Changes to a nanobody against a Flavobacteriaceae protein

The target was a carboxypeptidase regulatory-like domain-containing protein from Flavobacteriaceae.

Target sequence: MKYLIVFALILLTQCESDNQVICTEQFVYGLNVIVKDAETAEIITDNISVVARDGNYEEELMNIEGFDAFIGAGERPGDYIIEVSSTAYQMFTSELIQVDADECHVIPQVVDIELIPN

Starting nanobody, numbered sequentially along the chain: QVQLVESGGSLVQPGGSLRLSCAASGRTDDIFMVGWFRQAPGKEREFVAAIIWSAGITNYADSAKGRFTLSRDNTKNTVYLQMNSLKPDDTAVYYCAATESPLPTTKPEDFDYWGQGTQVTVSS

Predicted structure:
């Protein structure tokens, strides 16, 4: 009985002191998408809809004026399909994009998408 | 809790090049985005370039595209702004700034930490 208590105390001490993971407060977007015209290589941010799906989960990715990328999947791991639609370009559907996480944060994925003009 | 120190500002001739550095110290793992801004005399501080820290995605003001390159050295917590083809209109104090807020922005008021600035002068 004493050895079981000592063993448990040692494990608890090692877990708290040696193996404790300290996570930053950094917020990480799992999807970071740059969309370009396939012919001109110009970045497209206007008049397109960029949607990410993970099964029943659906998120329209955010683009802030003056910034080139569409972002989302904030701290949300998953297996995503990205769909891009517009009136000026052919619809685009990505292959599966896996967003993994470590103990603290998602691992960001940078995705380059080229759209073919209509 | 993040300290930023810029360096590398100098006097250069038109068409010249200059490399600015921004060394970050303190709790740099909490940074979401680092940006470079500049302020010429009598003007408001304006956006030059930014990088999303975790993803390495860069964005540039129109005045910087094709001439300036922003990069990060993850091992040194340092951001570099390589400025090529400098023009007199690029004369300004250049500031490094950082935000922990998770929304991409180009607005100076959205950045939480600021360096002291480094003077770049391009002779006309």
């Amino acid at each position: 009985m004493k050895y079981l208590i000592v063993f448990a105390l040692i494990l608890l001490t090692q877990c708290e002191s040696d193996n404790q993971v300290i996570c930053t407060e950094q917020f990480v977007y799992g999807l970071n998408v740059i969309v370009k015209d396939a012919e001109t290589a110009e970045i497209i941010t206007d008049n397109i809809s960029v949607v990410a799906r993970d099964g029943n989960y659906e998120e329209e990715l955010m683009n802030i004026e003056g910034f080139d990328a569409f972002i989302g999947a904030g701290e949300r791991p998953g297996d995503y399909i990205i769909e891009v639609s517009s009136t000026a370009y052919q619809m685009f559907t990505s292959e599966l994009i896996q967003v993994d996480a470590d103990e603290c944060h998602v691992i960001p994925q940078v995705v380059d998408i080229e759209l073919i003009p209509n | 809790q993040v300290q930023l120190v810029e360096s590398g500002g100098s006097l250069v001739q038109p068409g010249g090049s200059l490399r600015l550095s921004c060394a970050a110290s303190g709790r740099t793992d909490d940074i979401f985005m680092v940006g470079w801004f500049r302020q010429a005399p009598g003007k408001e501080r304006e956006f030059v370039a930014a990088i999303i820290w975790s993803a390495g995605i860069t964005n540039y003001a129109d005045s910087a595209k094709g001439r300036f390159t922003l990069s990060r050295d993850n091992t040194k917590n340092t951001v570099y702004l390589q400025m090529n083809s400098l023009k007199p209109d690029d004369t300004a104090v250049y500031y490094c700034a950082a935000t922990e807020s998770p929304l991409p922005t180009t607005k100076p008021e959205d950045f939480d930490y600021w360096g002291q600035g480094t003077q770049v002068t391009v002779s006309s």

All structures and outcomes here were computed predictions, and none was confirmed by experiment.

Round 1. Ala55Trp, in the binder's CDR2, made the modelled interaction much weaker than that of the starting design. Ala55 had only grazed target Asn32 and Val110, and with tryptophan there the binder could not be placed reliably. The large indole ring probably had no room, and the starting design remained the current lead.

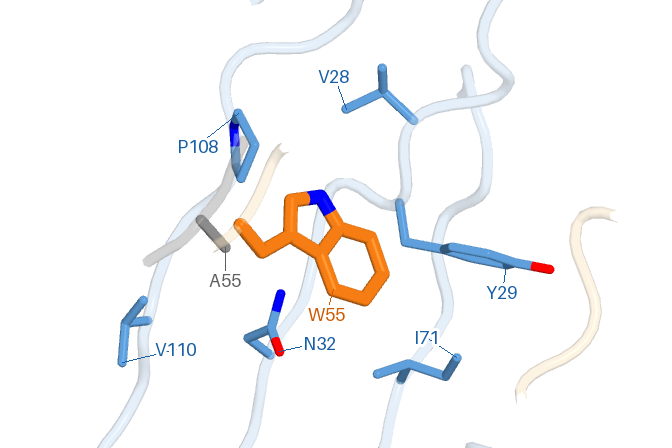
Ala55Trp near target Asn32 and Val110, with the old side chain in gray, the new one in orange and target residues in blue. The close-ups each come from a single predicted structure, whose polar contacts are dashed; only those that persist from model to model count as bonds in the text.

Round 2. With Trp53Met + Pro102Arg, the modelled interface improved, and this variant became the current lead. In CDR2, Met53 brushed target Gln26 as lightly as tryptophan had. In CDR3, Arg102 kept proline's packing against target Phe27 and its backbone hydrogen bond to target Tyr29. Elsewhere, binder Ile57 exchanged target Ala69 for Phe67. These similar contacts did not explain the gain, and neither change could be credited alone.

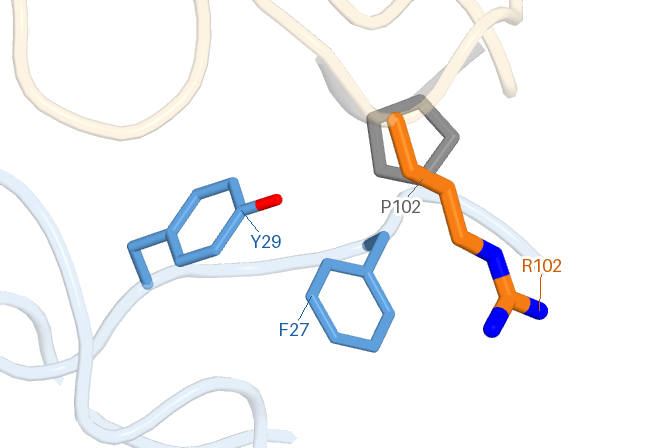
Pro102Arg beside target Phe27 and Tyr29.

Round 3. Asp30Lys + Ile57Gln weakened the modelled interaction and was dropped. In CDR1, Lys30 replaced a like-charge pairing with a salt bridge to target Glu25, but gave up a hydrogen bond to that residue's backbone. In CDR2, Ile57 had rested against target Asn32, Phe67 and Val110, whereas the polar glutamine packed only against Ala69. The lost bond or packing may have outweighed the better charge pairing, which included a new salt bridge from binder Lys65 to target Asp68.

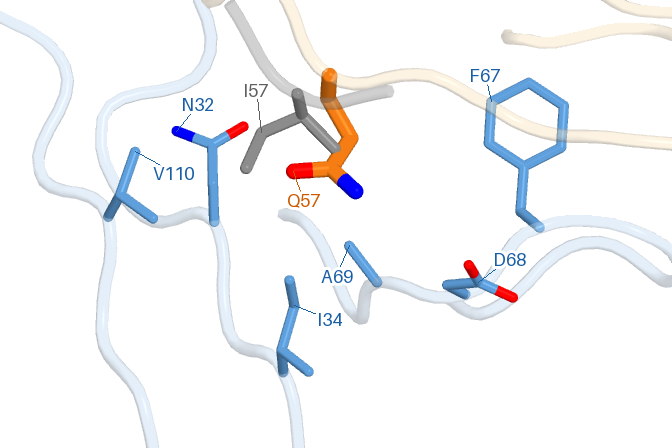
Ile57Gln among target Asn32, Phe67, Ala69 and Val110.

Round 4. Met33Glu, in CDR1, made the modelled interaction much stronger and was carried forward. Both side chains lay against target Phe67. Around them, binder Ala50 gained packing with Phe67, binder Ile57 traded target Val110 for Ile34 and Asp68, and binder Asn59 lost its hydrogen bonds to the backbone of target Gly66 and Asp68. Glutamate formed no salt bridge, so the benefit may have come from a resettling of the neighbouring CDR2.

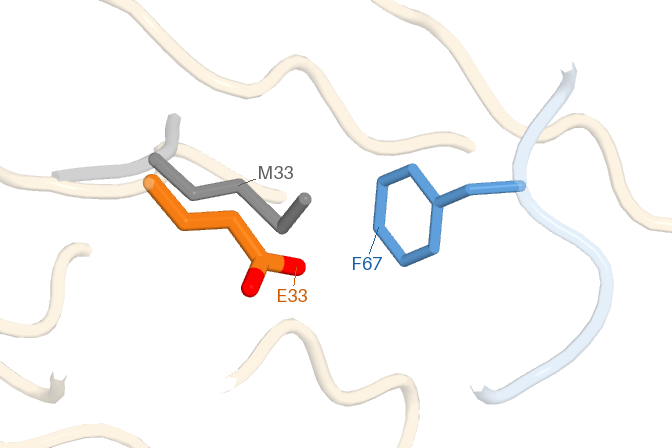
Met33Glu next to target Phe67.

Round 5. The modelled interface deteriorated sharply with Ile52Val + Thr105Tyr. The shorter Val52 in CDR2 still met target Phe67, while Tyr105 in CDR3 merely skimmed that ring and lost threonine's faint contact with target Glu65. Binder Ala50 left Phe67, binder Ile57 left target Asp68, and binder Asn59 lost a hydrogen bond to the Glu65 backbone. Either change could have loosened the fit around this target loop, and neither was kept.

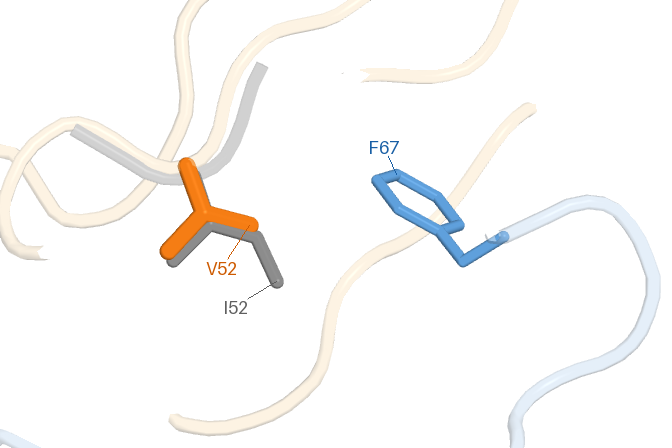
Ile52Val next to target Phe67.

Round 6. Ile52Thr left the modelled interaction far weaker than in the current lead. Isoleucine had packed against target Phe67, which the smaller, polar threonine hardly reached. Binder Ile57 also lost target Ile34, and binder Thr106 lost its hydrogen bond to target Glu65. This single change suggested that the aromatic ring needed a substantial hydrophobic partner at position 52.

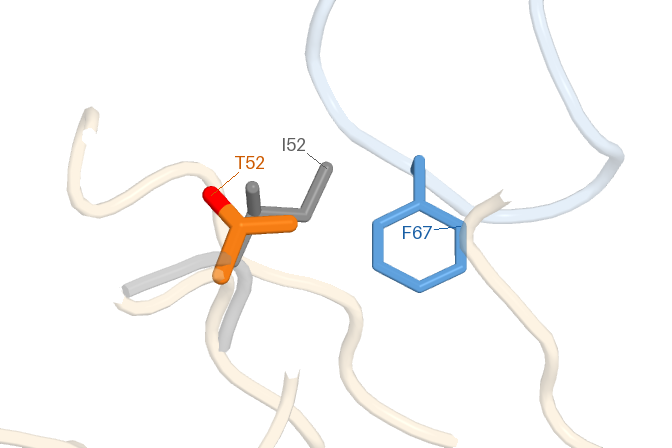
Ile52Thr beside target Phe67.

Round 7. Pro104Leu, in CDR3, caused a large deterioration of the modelled interface. Proline had nestled against target Ile64, Phe67 and Ile71, but the leucine variant gave no dependable binding arrangement. Since leucine is also hydrophobic, proline's compact shape or its restraint of the backbone was probably what suited this patch.

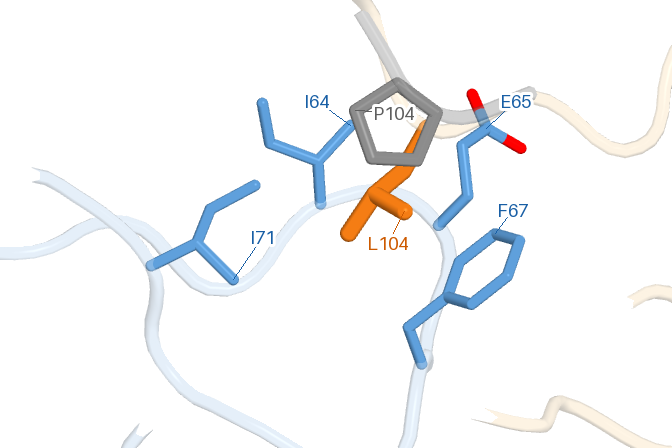
Pro104Leu laid onto the earlier design's pose, with target Ile64, Phe67 and Ile71.

Round 8. After Thr106Leu, also in CDR3, the modelled interaction got much weaker. Leucine exchanged threonine's hydrogen bond to target Glu65 for packing against target Gly66 and Phe67. Binder Ala50 and Ile57 both came away from Phe67, although binder Asn59 regained its bond to the Gly66 backbone. The added hydrophobic contact apparently could not repay the lost polar bond and the disturbed CDR2 packing.

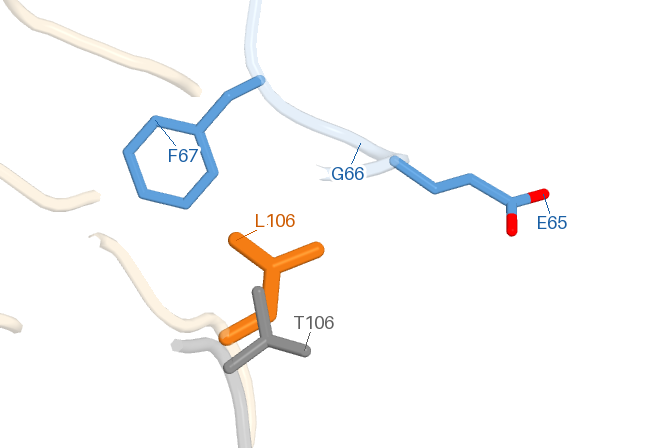
Thr106Leu with target Glu65, Gly66 and Phe67.

Round 9. Asp29Gly, in CDR1, improved the modelled interface and joined the current lead. Aspartate had leaned against target Thr24, whereas glycine made a backbone hydrogen bond to it. Glycine's flexibility may have allowed that bond, and removing a negative charge near an acidic stretch of the target may also have helped.

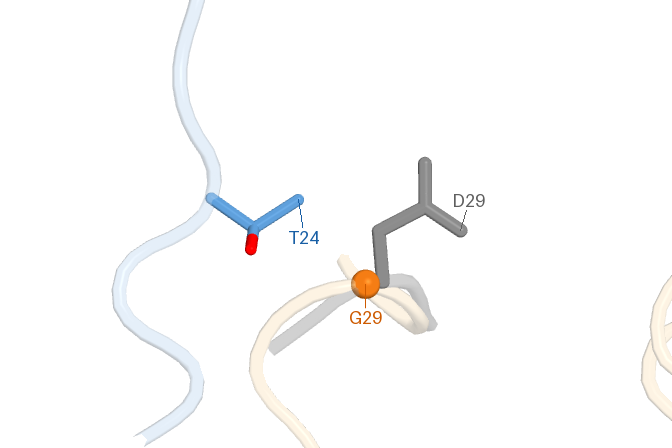
Asp29Gly beside target Thr24.

Round 10. Ser54Thr + Ile57Arg, both in CDR2, greatly weakened the modelled interaction. Ser54 had sat against target Val28, and Ile57 had spread across target Asn32, Ile34, Phe67, Asp68 and Ala69. The variant's position on the target was uncertain. Crowding by threonine's extra methyl group or by the long, charged arginine was plausible, but their effects could not be separated.

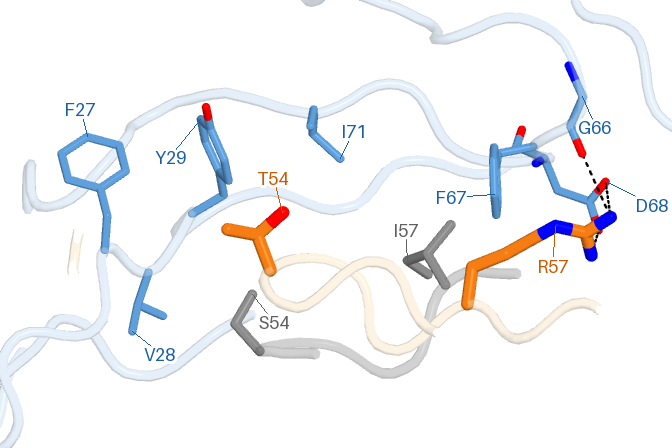
Ser54Thr + Ile57Arg with target residues including Val28, Phe67 and Asp68.

Round 11. Under Glu33Val + Arg102Pro, the modelled interface deteriorated markedly. Val33 kept no consistent contact with the target, where glutamate had reached Phe67. The restored Pro102 made the same contacts as arginine with target Phe27 and Tyr29, and binder Pro104 picked up target Ile64. Valine's shorter reach offered one explanation, though the return to proline could also have contributed.

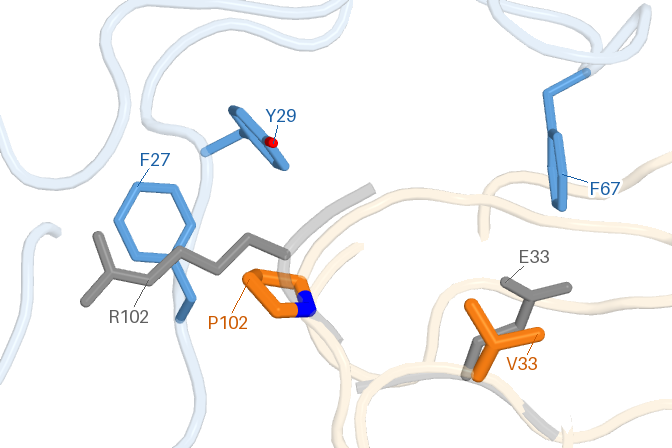
Glu33Val + Arg102Pro with target Phe27, Tyr29 and Phe67.

Round 12. Phe32Leu + Pro104Ala gave a much weaker modelled interaction. In the current lead, Phe32 of CDR1 lay against target Tyr29, and Pro104 against target Phe67 and Ile71. With both binder rings removed, no trustworthy complex emerged. Lost aromatic packing, a looser CDR3 or both could have been responsible.

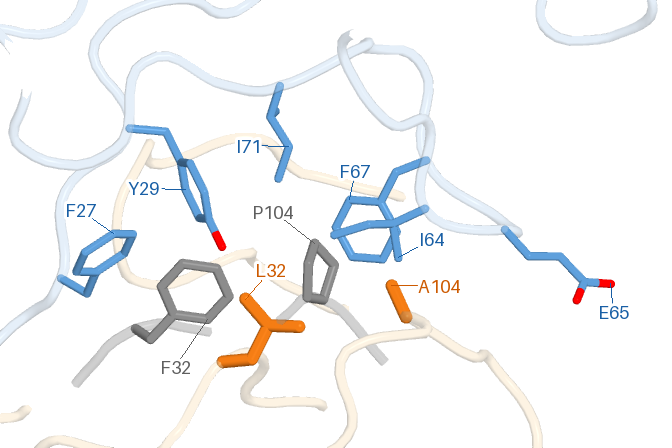
Phe32Leu + Pro104Ala with target residues including Tyr29, Phe67 and Ile71.

Round 13. The modelled interaction got far weaker with Gly29Ser + Arg102Pro. Ser29 touched target Thr24 without glycine's backbone hydrogen bond, much as aspartate had. Pro102 again preserved the contacts with target Phe27 and Tyr29. Both rounds that restored this proline fared poorly, hinting that arginine mattered, but each also carried another change that removed a contact.

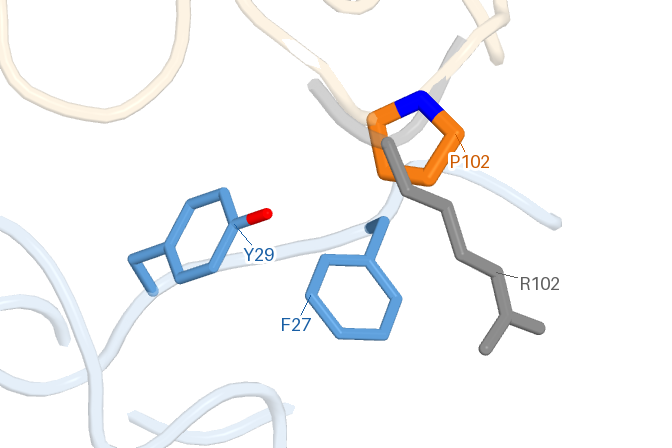
Arg102Pro beside target Phe27 and Tyr29.

Round 14. Ile51Val, in CDR2, left the modelled interface essentially unchanged, and the current lead kept isoleucine. Ile51 had only a glancing contact with target Phe67, and valine had no lasting contact at all. Unlike its neighbour Ile52, this residue seemed to contribute little directly.

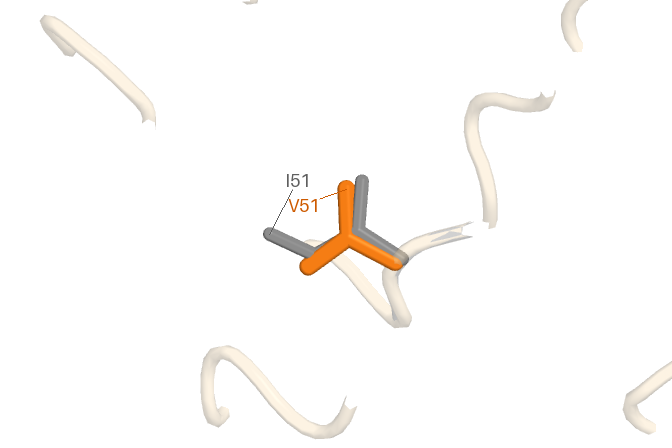
Ile51Val, with no target residue close enough to be drawn.

Round 15. Phe32Tyr made the modelled interface deteriorate steeply. The ring still met target Tyr29, but binder Gly29 lost its hydrogen bond to target Thr24, binder Asp30 its packing with target Glu25, and binder Ala50 its packing with target Phe67. New contacts from binder Asn59 to target Gly66 and binder Pro104 to target Ile64 did not compensate. Accommodating the added hydroxyl may have shifted CDR1.

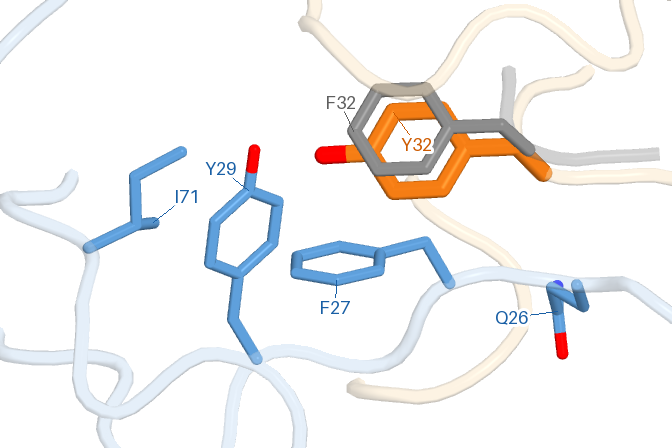
Phe32Tyr with target Gln26, Phe27, Tyr29 and Ile71.

Round 16. Ile57Trp weakened the modelled interaction severely. Isoleucine had fitted between the target strand carrying Asn32 and Ile34 and the loop from Phe67 to Ala69, but the tryptophan variant could not be positioned with confidence. Together with the paired changes to glutamine and arginine, this suggested that the site preferred a hydrophobic side chain of moderate size.

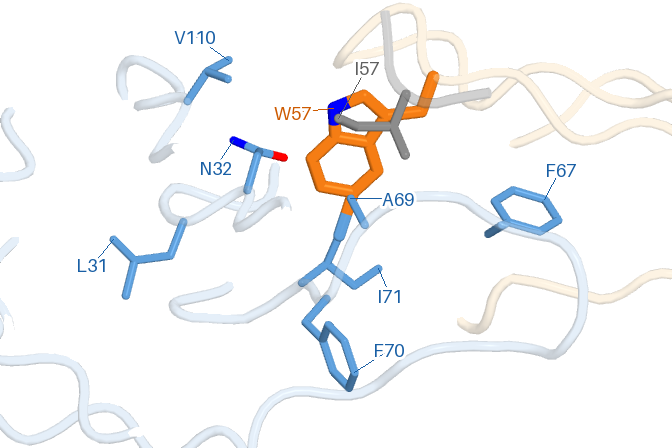
Ile57Trp among target residues including Asn32, Phe67, Ala69 and Val110.

Round 17. Glu33Tyr + Pro104Phe produced a much weaker modelled interaction. Both original residues had contacted target Phe67, with proline also reaching target Ile71, and the variant found no reliable placement. The aromatic replacements may have overcrowded this patch or, at position 104, cost the loop its shape, as every variant lacking that proline fared poorly.

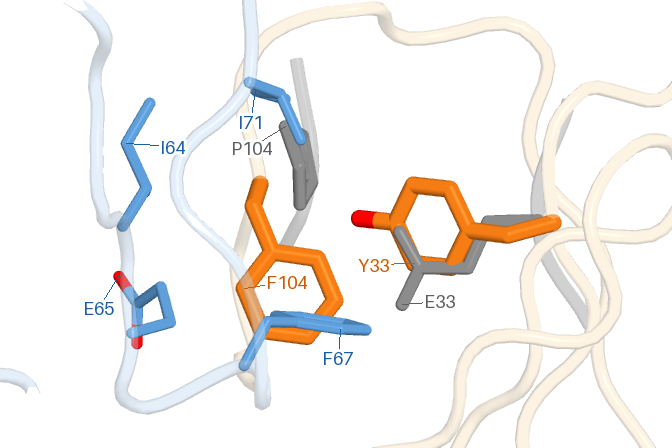
Glu33Tyr + Pro104Phe laid onto the earlier design's pose, with target Ile64, Phe67 and Ile71.

The best design overall came from round 9 and carried Asp29Gly + Met33Glu + Trp53Met + Pro102Arg. Its modelled interaction was much stronger than the starting nanobody's, and its interface was predicted with confidence.

Final sequence: QVQLVESGGSLVQPGGSLRLSCAASGRTGDIFEVGWFRQAPGKEREFVAAIIMSAGITNYADSAKGRFTLSRDNTKNTVYLQMNSLKPDDTAVYYCAATESRLPTTKPEDFDYWGQGTQVTVSS

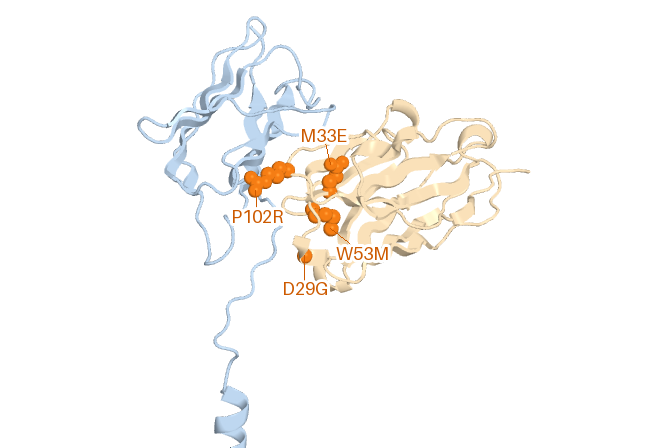
The final complex, with the target in pale blue, the binder in pale orange and side chains that differ from the start as orange spheres.

The predictions favored a binder that surrounded target Phe67, here using Glu33, Ala50, Ile52, Ile57, Asn59 and Pro104. They preferred medium-sized hydrophobic isoleucines at binder positions 52 and 57, a compact proline at 104, and glutamate over methionine at 33. Polar side chains bordered this packing, with binder Asn59 and Thr106 hydrogen bonding to target Glu65, and binder Thr58 to target Asp68.

Along the target loop from Thr24 to Tyr29, the predictions favored hydrogen bonds involving the backbone, made by binder Gly29, Asp30, Ile31 and Arg102. Glycine suited position 29, and phenylalanine at 32 suited target Tyr29. Arginine at 102 was favored in company with Met53, though its own share stayed unresolved.

The changes to avoid, by these predictions, were tryptophan at binder position 55 or 57, a small polar residue at 52, an added hydroxyl at 32, replacement of Pro104, and trading the Thr106 hydrogen bond for hydrophobic bulk.